# Shaping a minibinder against a ThiS family protein

The target is a ThiS family protein from Pseudomonadota.

Target sequence: MIKVVLQGSLKAAAGGRSEFALEATNIRQLLDRLGEADPALLPVLERGVAVSIDGQLYRDAWYQAIPPDSEVFLFGKMAGG

Starting binder sequence: HLTPEERKEEAKQAAVAYLSHAAKHGKLDVEELTYEKLKKAMRERAKEEIEKGMPDQLYYVLRILSVLDQEEIGKELLEEIKEALREYLARN

This is the structural model for those sequences.
């Protein structure tokens, strides 16, 4: 079970809900499960998110494994040059 | 095309994501965190990420540092980070 903490635009899109508990083994699966749990997040998830797994940040690392019982932070990617 | 305010917000979210794990596990005292300590920690992290070749980590560390380079805005960023960490710890 992965504890997921939402920040910024993701938290706002979830109506202020900041925490989810989901089963996932990698980032791709985590995002799929999150979108199933709250479809209002789908537009923000489709634009792209940054993912932190136990204090390590990833961009575009869809198949990065998530250890069991990890804490994951998510926030929307902002365009960077 | 990020505005200065958007850059500060991105840096805040990334820094909170980096530091929350350490704060939750007692490895970081939020109230002892100063502007100079934060800059030093981020510079040391950047050096580590360059040596490891981890571009995703380095990207966010450099974004945080770019905001910290401006003392006034960097001090504002510090206070926003501390506020966010306090809220996180109160719930967790």
């Amino acid at each position: 079970m992965i504890k997921v903490v939402l920040q910024g635009s993701l938290k706002a899109a979830a109506g202020g809900r900041s925490e989810f508990a989901l089963e996932a083994t990698n980032i791709r699966q985590l995002l799929d499960r999150l979108g199933e749990a709250d479809p209002a997040l789908l537009p923000v998830l489709e634009r792209g998110v940054a993912v932190s797994i136990d204090g390590q940040l990833y961009r575009d690392a869809w198949y990065q494994a998530i250890p069991p019982d990890s804490e994951v932070f998510l926030f929307g990617k902002m365009a960077g040059g | 095309h990020l505005t200065p305010e958007e850059r500060k917000e991105e840096a805040k979210q990334a820094a909170v994501a980096y530091l929350s794990h350490a704060a939750k596990h007692g490895k970081l005292d939020v109230e002892e965190l100063t502007y100079e300590k934060l800059k030093k920690a981020m510079r040391e992290r950047a050096k580590e990420e360059i040596e490891k070749g981890m571009p995703d980590q380095l990207y966010y560390v450099l974004r945080i540092l770019s905001v910290l380079d401006q003392e006034e805005i960097g001090k504002e960023l510090l206070e926003e980070i501390k506020e966010a960490l306090r809220e996180y710890l109160a719930r967790n």

Every structure described here, and every gain, loss or tie in binding, is computed rather than measured.

## Helix 1 and the ends of the binder

Does the mutation E10->I strengthen the binder's hold on the target? No, predicted binding stays roughly where it was. E10, in helix 1, rests against target M78, whereas isoleucine only grazes target F75 and G76. Binder E9 also loses touch with M78, while binder Y59 gains a hydrogen bond to the backbone of target G81. These shifts may cancel out, and the starting design remains the best so far.

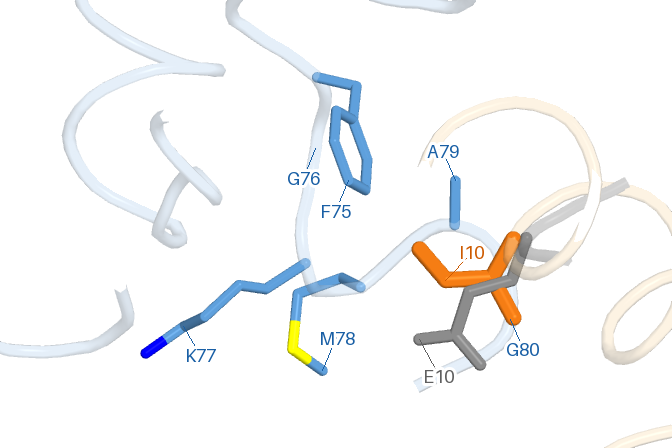
E10->I beside target F75, G76 and M78, with the old side chain in gray, the new one in orange and target residues in blue. Only one of the repeated predictions is pictured each time, with dashes for its possible hydrogen bonds; only those that persist from model to model count as bonds in the text.

What's the binding verdict on K24->N? Indifferent: no real change is predicted, so K24 stays. The lysine forms a salt bridge with target E71 but also lies near the positive charge of target K3. Neutral asparagine hydrogen-bonds to E71 instead, plausibly giving up an attraction and a repulsion together. Target E71 also trades a hydrogen bond with binder Y88 for one with binder H21.

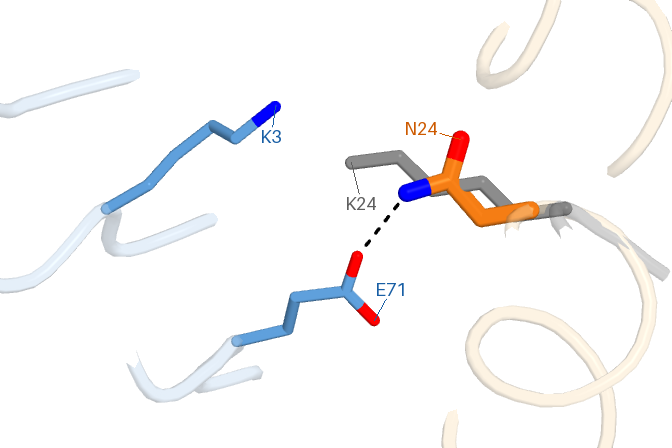
K24->N with target K3 and E71.

Would L2->R and A17->V, made together, be worth keeping? No, predicted binding declines. In the starting design, L2 lies in a loop against target M78 and A79, and A17 sits in helix 1 against target F73. The mutant cannot be placed reliably on the target, so there are no new contacts to compare. Losing a nonpolar contact or crowding a tight spot could each be responsible.

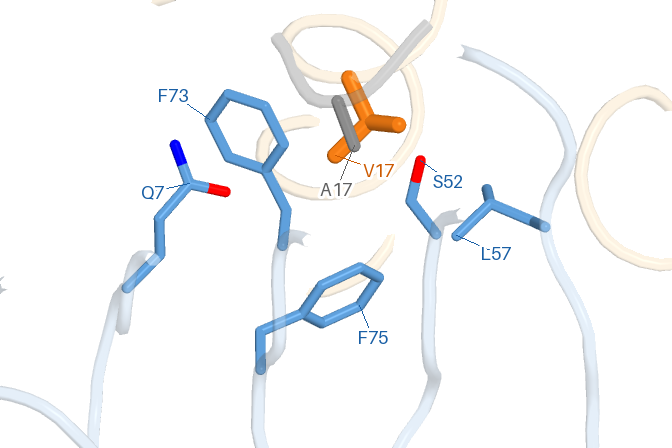
A17->V among target S52, L57, F73 and F75.

Good or bad for binding: T3->S with R91->K? Neither, by prediction, and the pair is left behind. Binder position 3 makes no lasting contact as threonine or serine. In helix 4, R91 sits near the like charge of target K11, while its replacement hydrogen-bonds to target S18. Both swaps preserve the side chain's character, which may be why they matter so little.

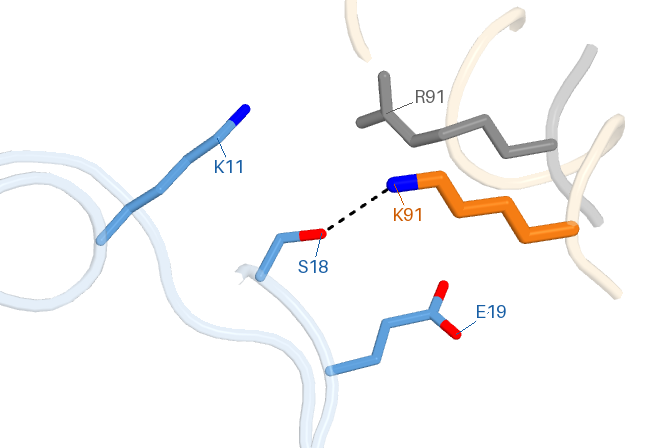
R91->K near target K11, S18 and E19.

Does the mutant with Q13->F and Y18->I bind more tightly than the best design so far? Yes, it is predicted to, and both mutations are carried forward. Like the glutamine, F13 touches target Q7 and F75 and hydrogen-bonds to Q7 through its backbone, but it also reaches target G8 and M78. An aromatic ring seems well suited to this largely nonpolar patch. Binder position 18 leans on target L57 before and after. This mutant alone cannot divide the credit between the two.

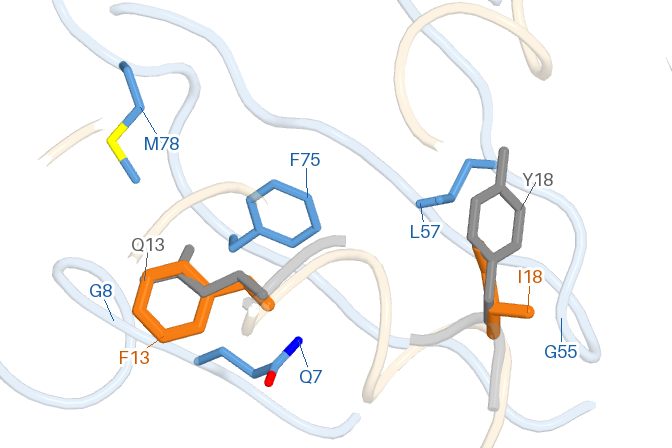
Q13->F and Y18->I with target Q7, G8, L57, F75 and M78.

In the model, does F13->I with E49->V tighten or loosen the complex? It loosens it, so neither is kept. I13 still meets target Q7 and F75, but loses target G8 and M78 and the hydrogen bond to Q7. In helix 2, valine gives up E49's faint contact with target Q56. Contacts around target E71 rearrange too, with new hydrogen bonds from binder H21 and H25, yet these evidently do not make up for the losses.

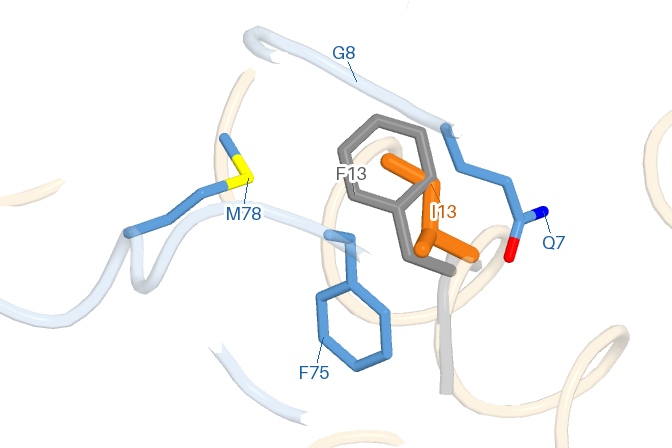
F13->I beside target Q7, G8, F75 and M78.

## Around target R59, F75 and M78

Does Y59->W give the binder a firmer grip? No, predicted binding gets weaker, and Y59 stays. Either ring, projecting from helix 3, lies against target R59. With tryptophan, however, binder Y60 loses a hydrogen bond to that arginine, and target Q7 loses both its hydrogen bond with binder F13 and its contact with binder V16. The larger ring may nudge the binder out of its close fit.

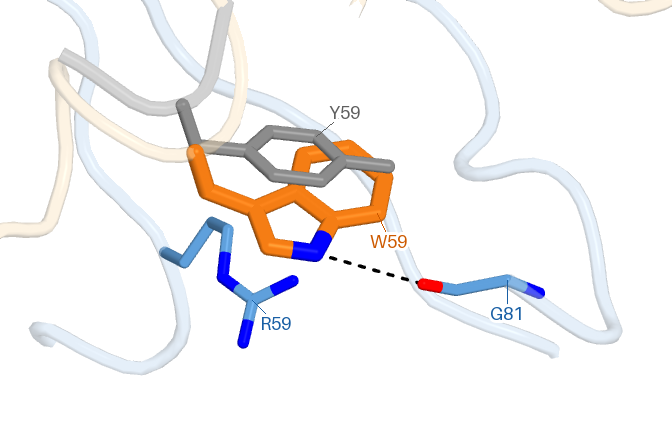
Y59->W with target R59 and G81.

What's the verdict on E9->P? Very favorable: predicted binding is far stronger, making this the best design so far. E9 touches target M78, whereas proline has no steady contact, so the benefit appears indirect. Binder E10 gains a hydrogen bond to the backbone of M78, and binder E10 and A14 both settle against target F75, although a few contacts go, including that of binder F13 with M78. Proline restricts the backbone and, early in helix 1, may reposition the residues that follow.

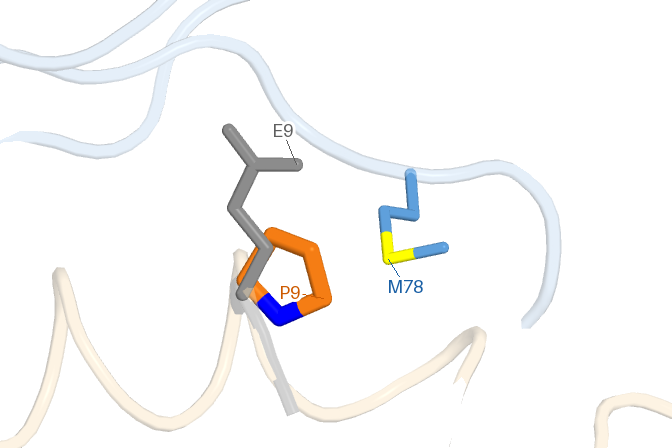
E9->P near target M78.

With P9 in place, would F13->I alone be worth adopting? No, predicted binding falls sharply. Isoleucine keeps target Q7 and F75 within reach but loses target G8 and the backbone hydrogen bond to Q7. The binder also gives up E10's hydrogen bond to target M78 and A14's contact with F75. Being nonpolar is apparently not enough here: a branched side chain substitutes poorly for a flat ring.

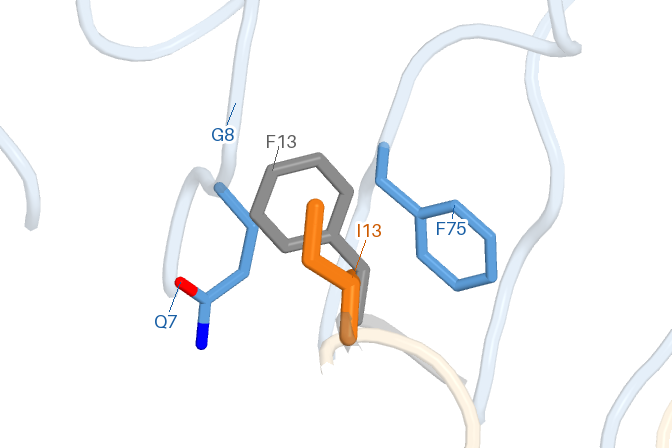
F13->I with target Q7, G8 and F75.

## Helix 2 and the side facing target Q7 and M78

Is R45->P good or bad for binding? Very bad, according to the prediction, so R45 stays. The arginine only brushes target G55, and proline makes no lasting contact, yet the whole binder now sits differently on the target. Proline lacks the backbone hydrogen that a helix uses to bond to itself, so a distorted helix 2 is a likelier cause than the small lost contact.

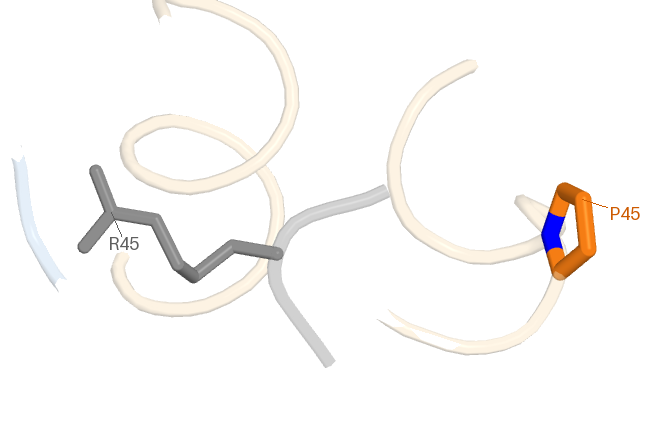
R45->P, with the old binder overlaid on the new pose and no target residue near enough to draw.

Does the E6->R mutant bind more tightly than the best design so far? No, its computed binding is far weaker, and it is set aside. E6, in helix 1, has only a glancing contact with target M78, and arginine finds no steady partner. The contacts do not explain so large a loss. One possibility is that a positive charge is less welcome near the start of a helix, where negative charges are generally stabilizing.

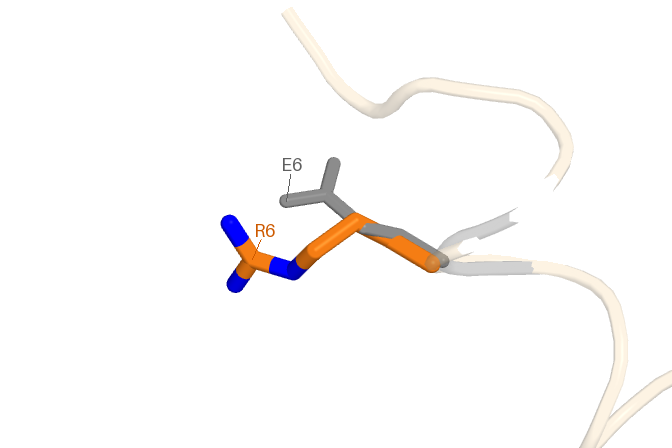
E6->R, with no target residue close enough to be shown.

Does the reversal F13->Q tighten or loosen the modelled complex? It loosens it, and F13 is retained. Glutamine preserves the backbone hydrogen bond to target Q7 and still lies against Q7 and target F75, but no longer touches target G8. Because binder I18 is unchanged, this mutant shows that the phenylalanine contributes in its own right, probably by covering more of the patch.

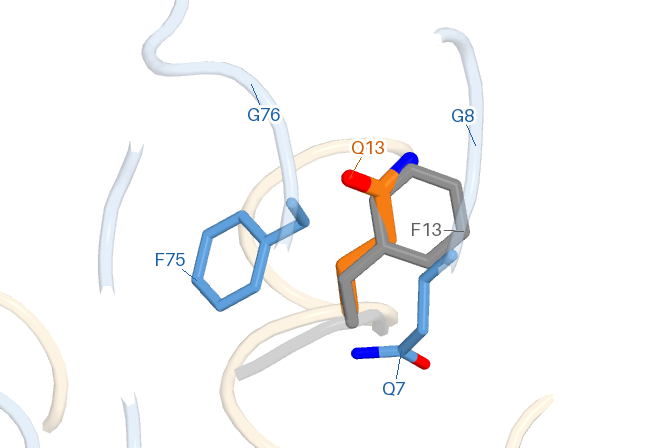
F13->Q beside target Q7, G8, F75 and G76.

Does R63->V strengthen the binder's hold? No, predicted binding becomes much weaker, and R63 stays. This helix 3 arginine only skims target M78, yet with valine the model finds no dependable arrangement of the two proteins. So slight a contact cannot readily account for that. Valine is a poorer helix former, and the arginine may also support the binder's own fold.

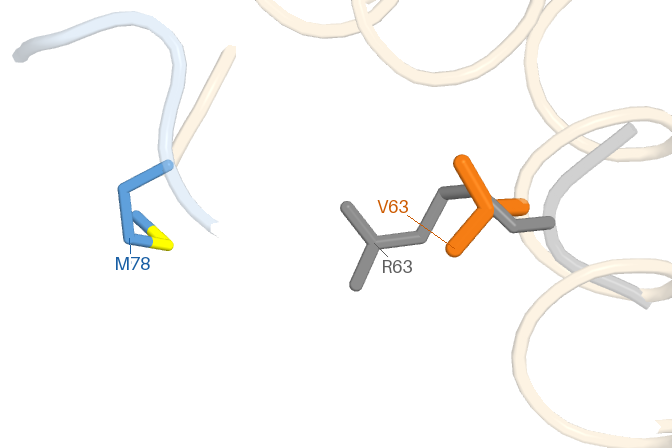
R63->V near target M78.

## Along target S52 to R59

What's the binding verdict on D56->W? Strongly unfavorable: predicted binding is far weaker, so D56 is kept. Both residues, in helix 3, rest against target Y58 and R59 and hydrogen-bond to the backbone of R59. The differences lie elsewhere: binder Y60 loses its hydrogen bond to R59, binder A14 leaves target F75, and contacts around target G55 and L57 are reshuffled. A small acidic residue probably suits the neighborhood of this arginine better than a bulky neutral ring.

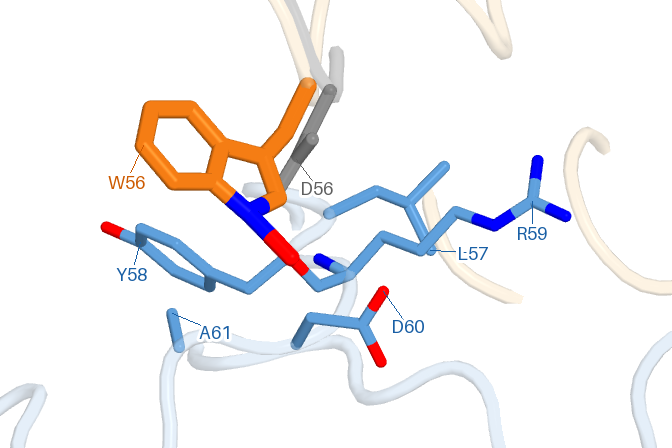
D56->W beside target L57, Y58, R59 and D60.

Would I18->M together with Y60->F be worth keeping? No, computed binding drops steeply. Methionine touches target L57 just as isoleucine does. F60 keeps the tyrosine's place among target A50, L57, R59 and F75, but without a hydroxyl it loses the hydrogen bond to R59. Binder E10 and A14 also come away from F75. The missing hydroxyl is a reasonable suspect, though its effect cannot be separated from the methionine's.

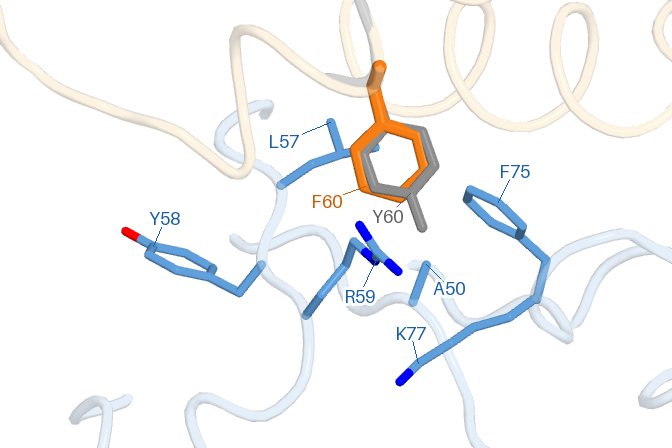
Y60->F among target A50, L57, R59 and F75.

Good or bad for binding: Q57->G? Good: predicted binding improves, and this mutant becomes the best design so far. Q57, in helix 3, touches target Q56 and hydrogen-bonds to the backbone of target G55 and L57. Glycine instead makes a backbone-to-backbone hydrogen bond with L57. Meanwhile, binder R45 gains a hydrogen bond to the backbone of G55, and binder E49 gains one to Q56. Removing the side chain may let the main chains approach and give helix 2 room to reach the target.

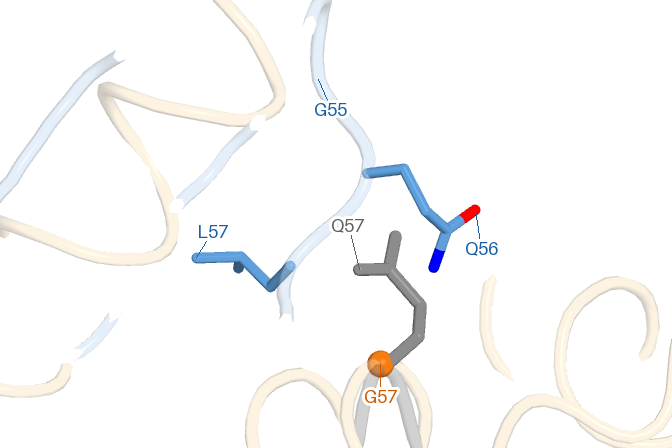
Q57->G with target G55, Q56 and L57.

Does the E49->Q mutant bind more tightly than the best design so far? No, predicted binding is essentially unchanged, and E49 stays. Glutamate and glutamine both hydrogen-bond from helix 2 to target Q56. That partner is neutral, so a polar group with the same reach seems to serve with or without a charge.

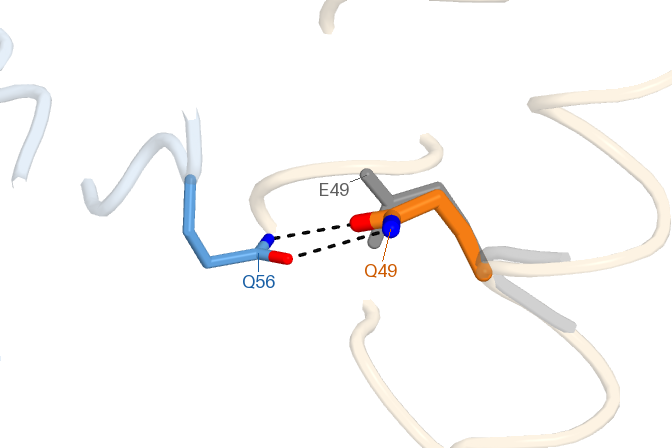
E49->Q beside target Q56.

In the model, does A17->T tighten or loosen the complex? It loosens it greatly, so A17 remains. Alanine touches target F73, while threonine also meets target S52 and L57 and hydrogen-bonds to S52. However, binder S20 loses contact with F73, and binder G57 loses its backbone bond with L57. The branched side chain probably props the surfaces apart, a reminder that extra contacts at one residue can cost better ones nearby.

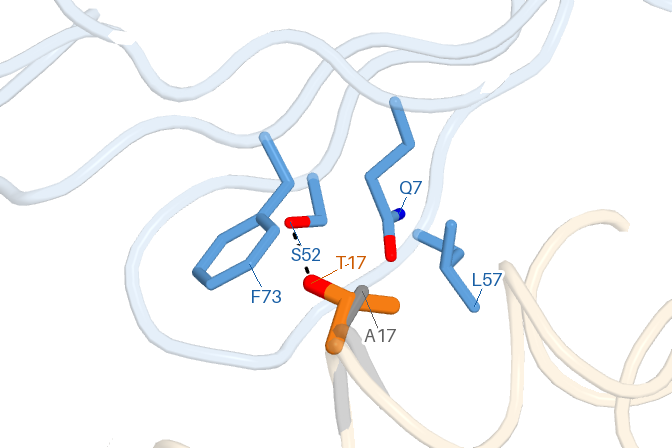
A17->T among target Q7, S52, L57 and F73.

Does H21->N strengthen the binder's grip on the target? No, predicted binding stays about level, and H21 is kept. From helix 1, both histidine and asparagine lie against target D54 and G55 and hydrogen-bond to the backbone of D54. This target loop seems content with either hydrogen-bond donor.

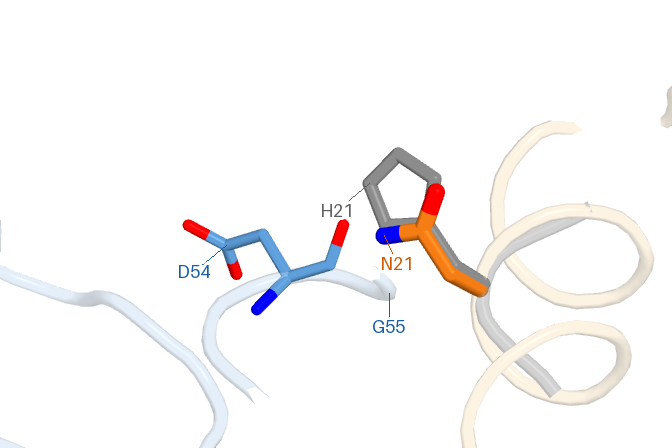
H21->N beside target D54 and G55.

## The whole interface

The best design overall carries E9->P, Q13->F, Y18->I and Q57->G, and its predicted binding is far better than that of the starting design.

Final binder sequence: HLTPEERKPEAKFAAVAILSHAAKHGKLDVEELTYEKLKKAMRERAKEEIEKGMPDGLYYVLRILSVLDQEEIGKELLEEIKEALREYLARN

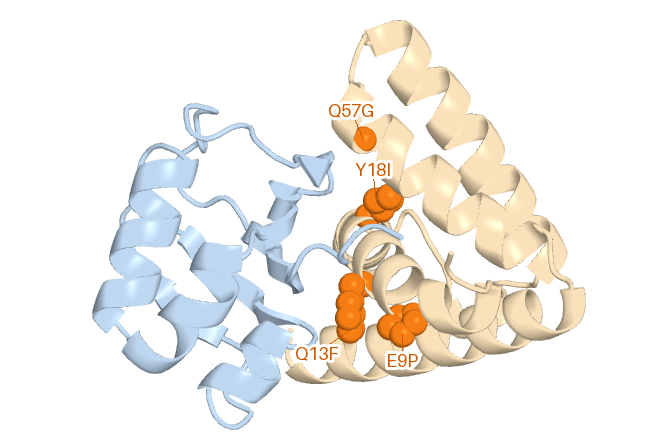
The whole final complex, with the target in pale blue, the binder in pale orange and the side chains that differ from the start as orange spheres.

What does this target want from a binder? Along helix 1, the predictions favor an aromatic ring at position 13, covering target Q7, G8 and F75, and a small alanine at 17, against target F73. They also favor proline at 9, which seems to help binder E10 engage target F75 and M78. Binder I18 rests on target L57, though its separate contribution is untested, and a hydrogen-bond donor at 21 suits the backbone of target D54.

Along helix 3, the predictions favor glycine at 57, bonded backbone to backbone with target L57, and the binder's D56, Y59 and probably Y60 gathered around target R59. Helix 2 adds hydrogen bonds from R45 to target G55 and from glutamate or glutamine at 49 to target Q56. Binder positions 24 and 91 tolerate the polar swaps tried.

The predictions argue against extra bulk at binder positions 17, 56 and 59, isoleucine or glutamine at 13, and proline at 45. They also favor keeping the binder's E6 and R63, which hardly contact the target yet are costly to swap for arginine and valine, respectively.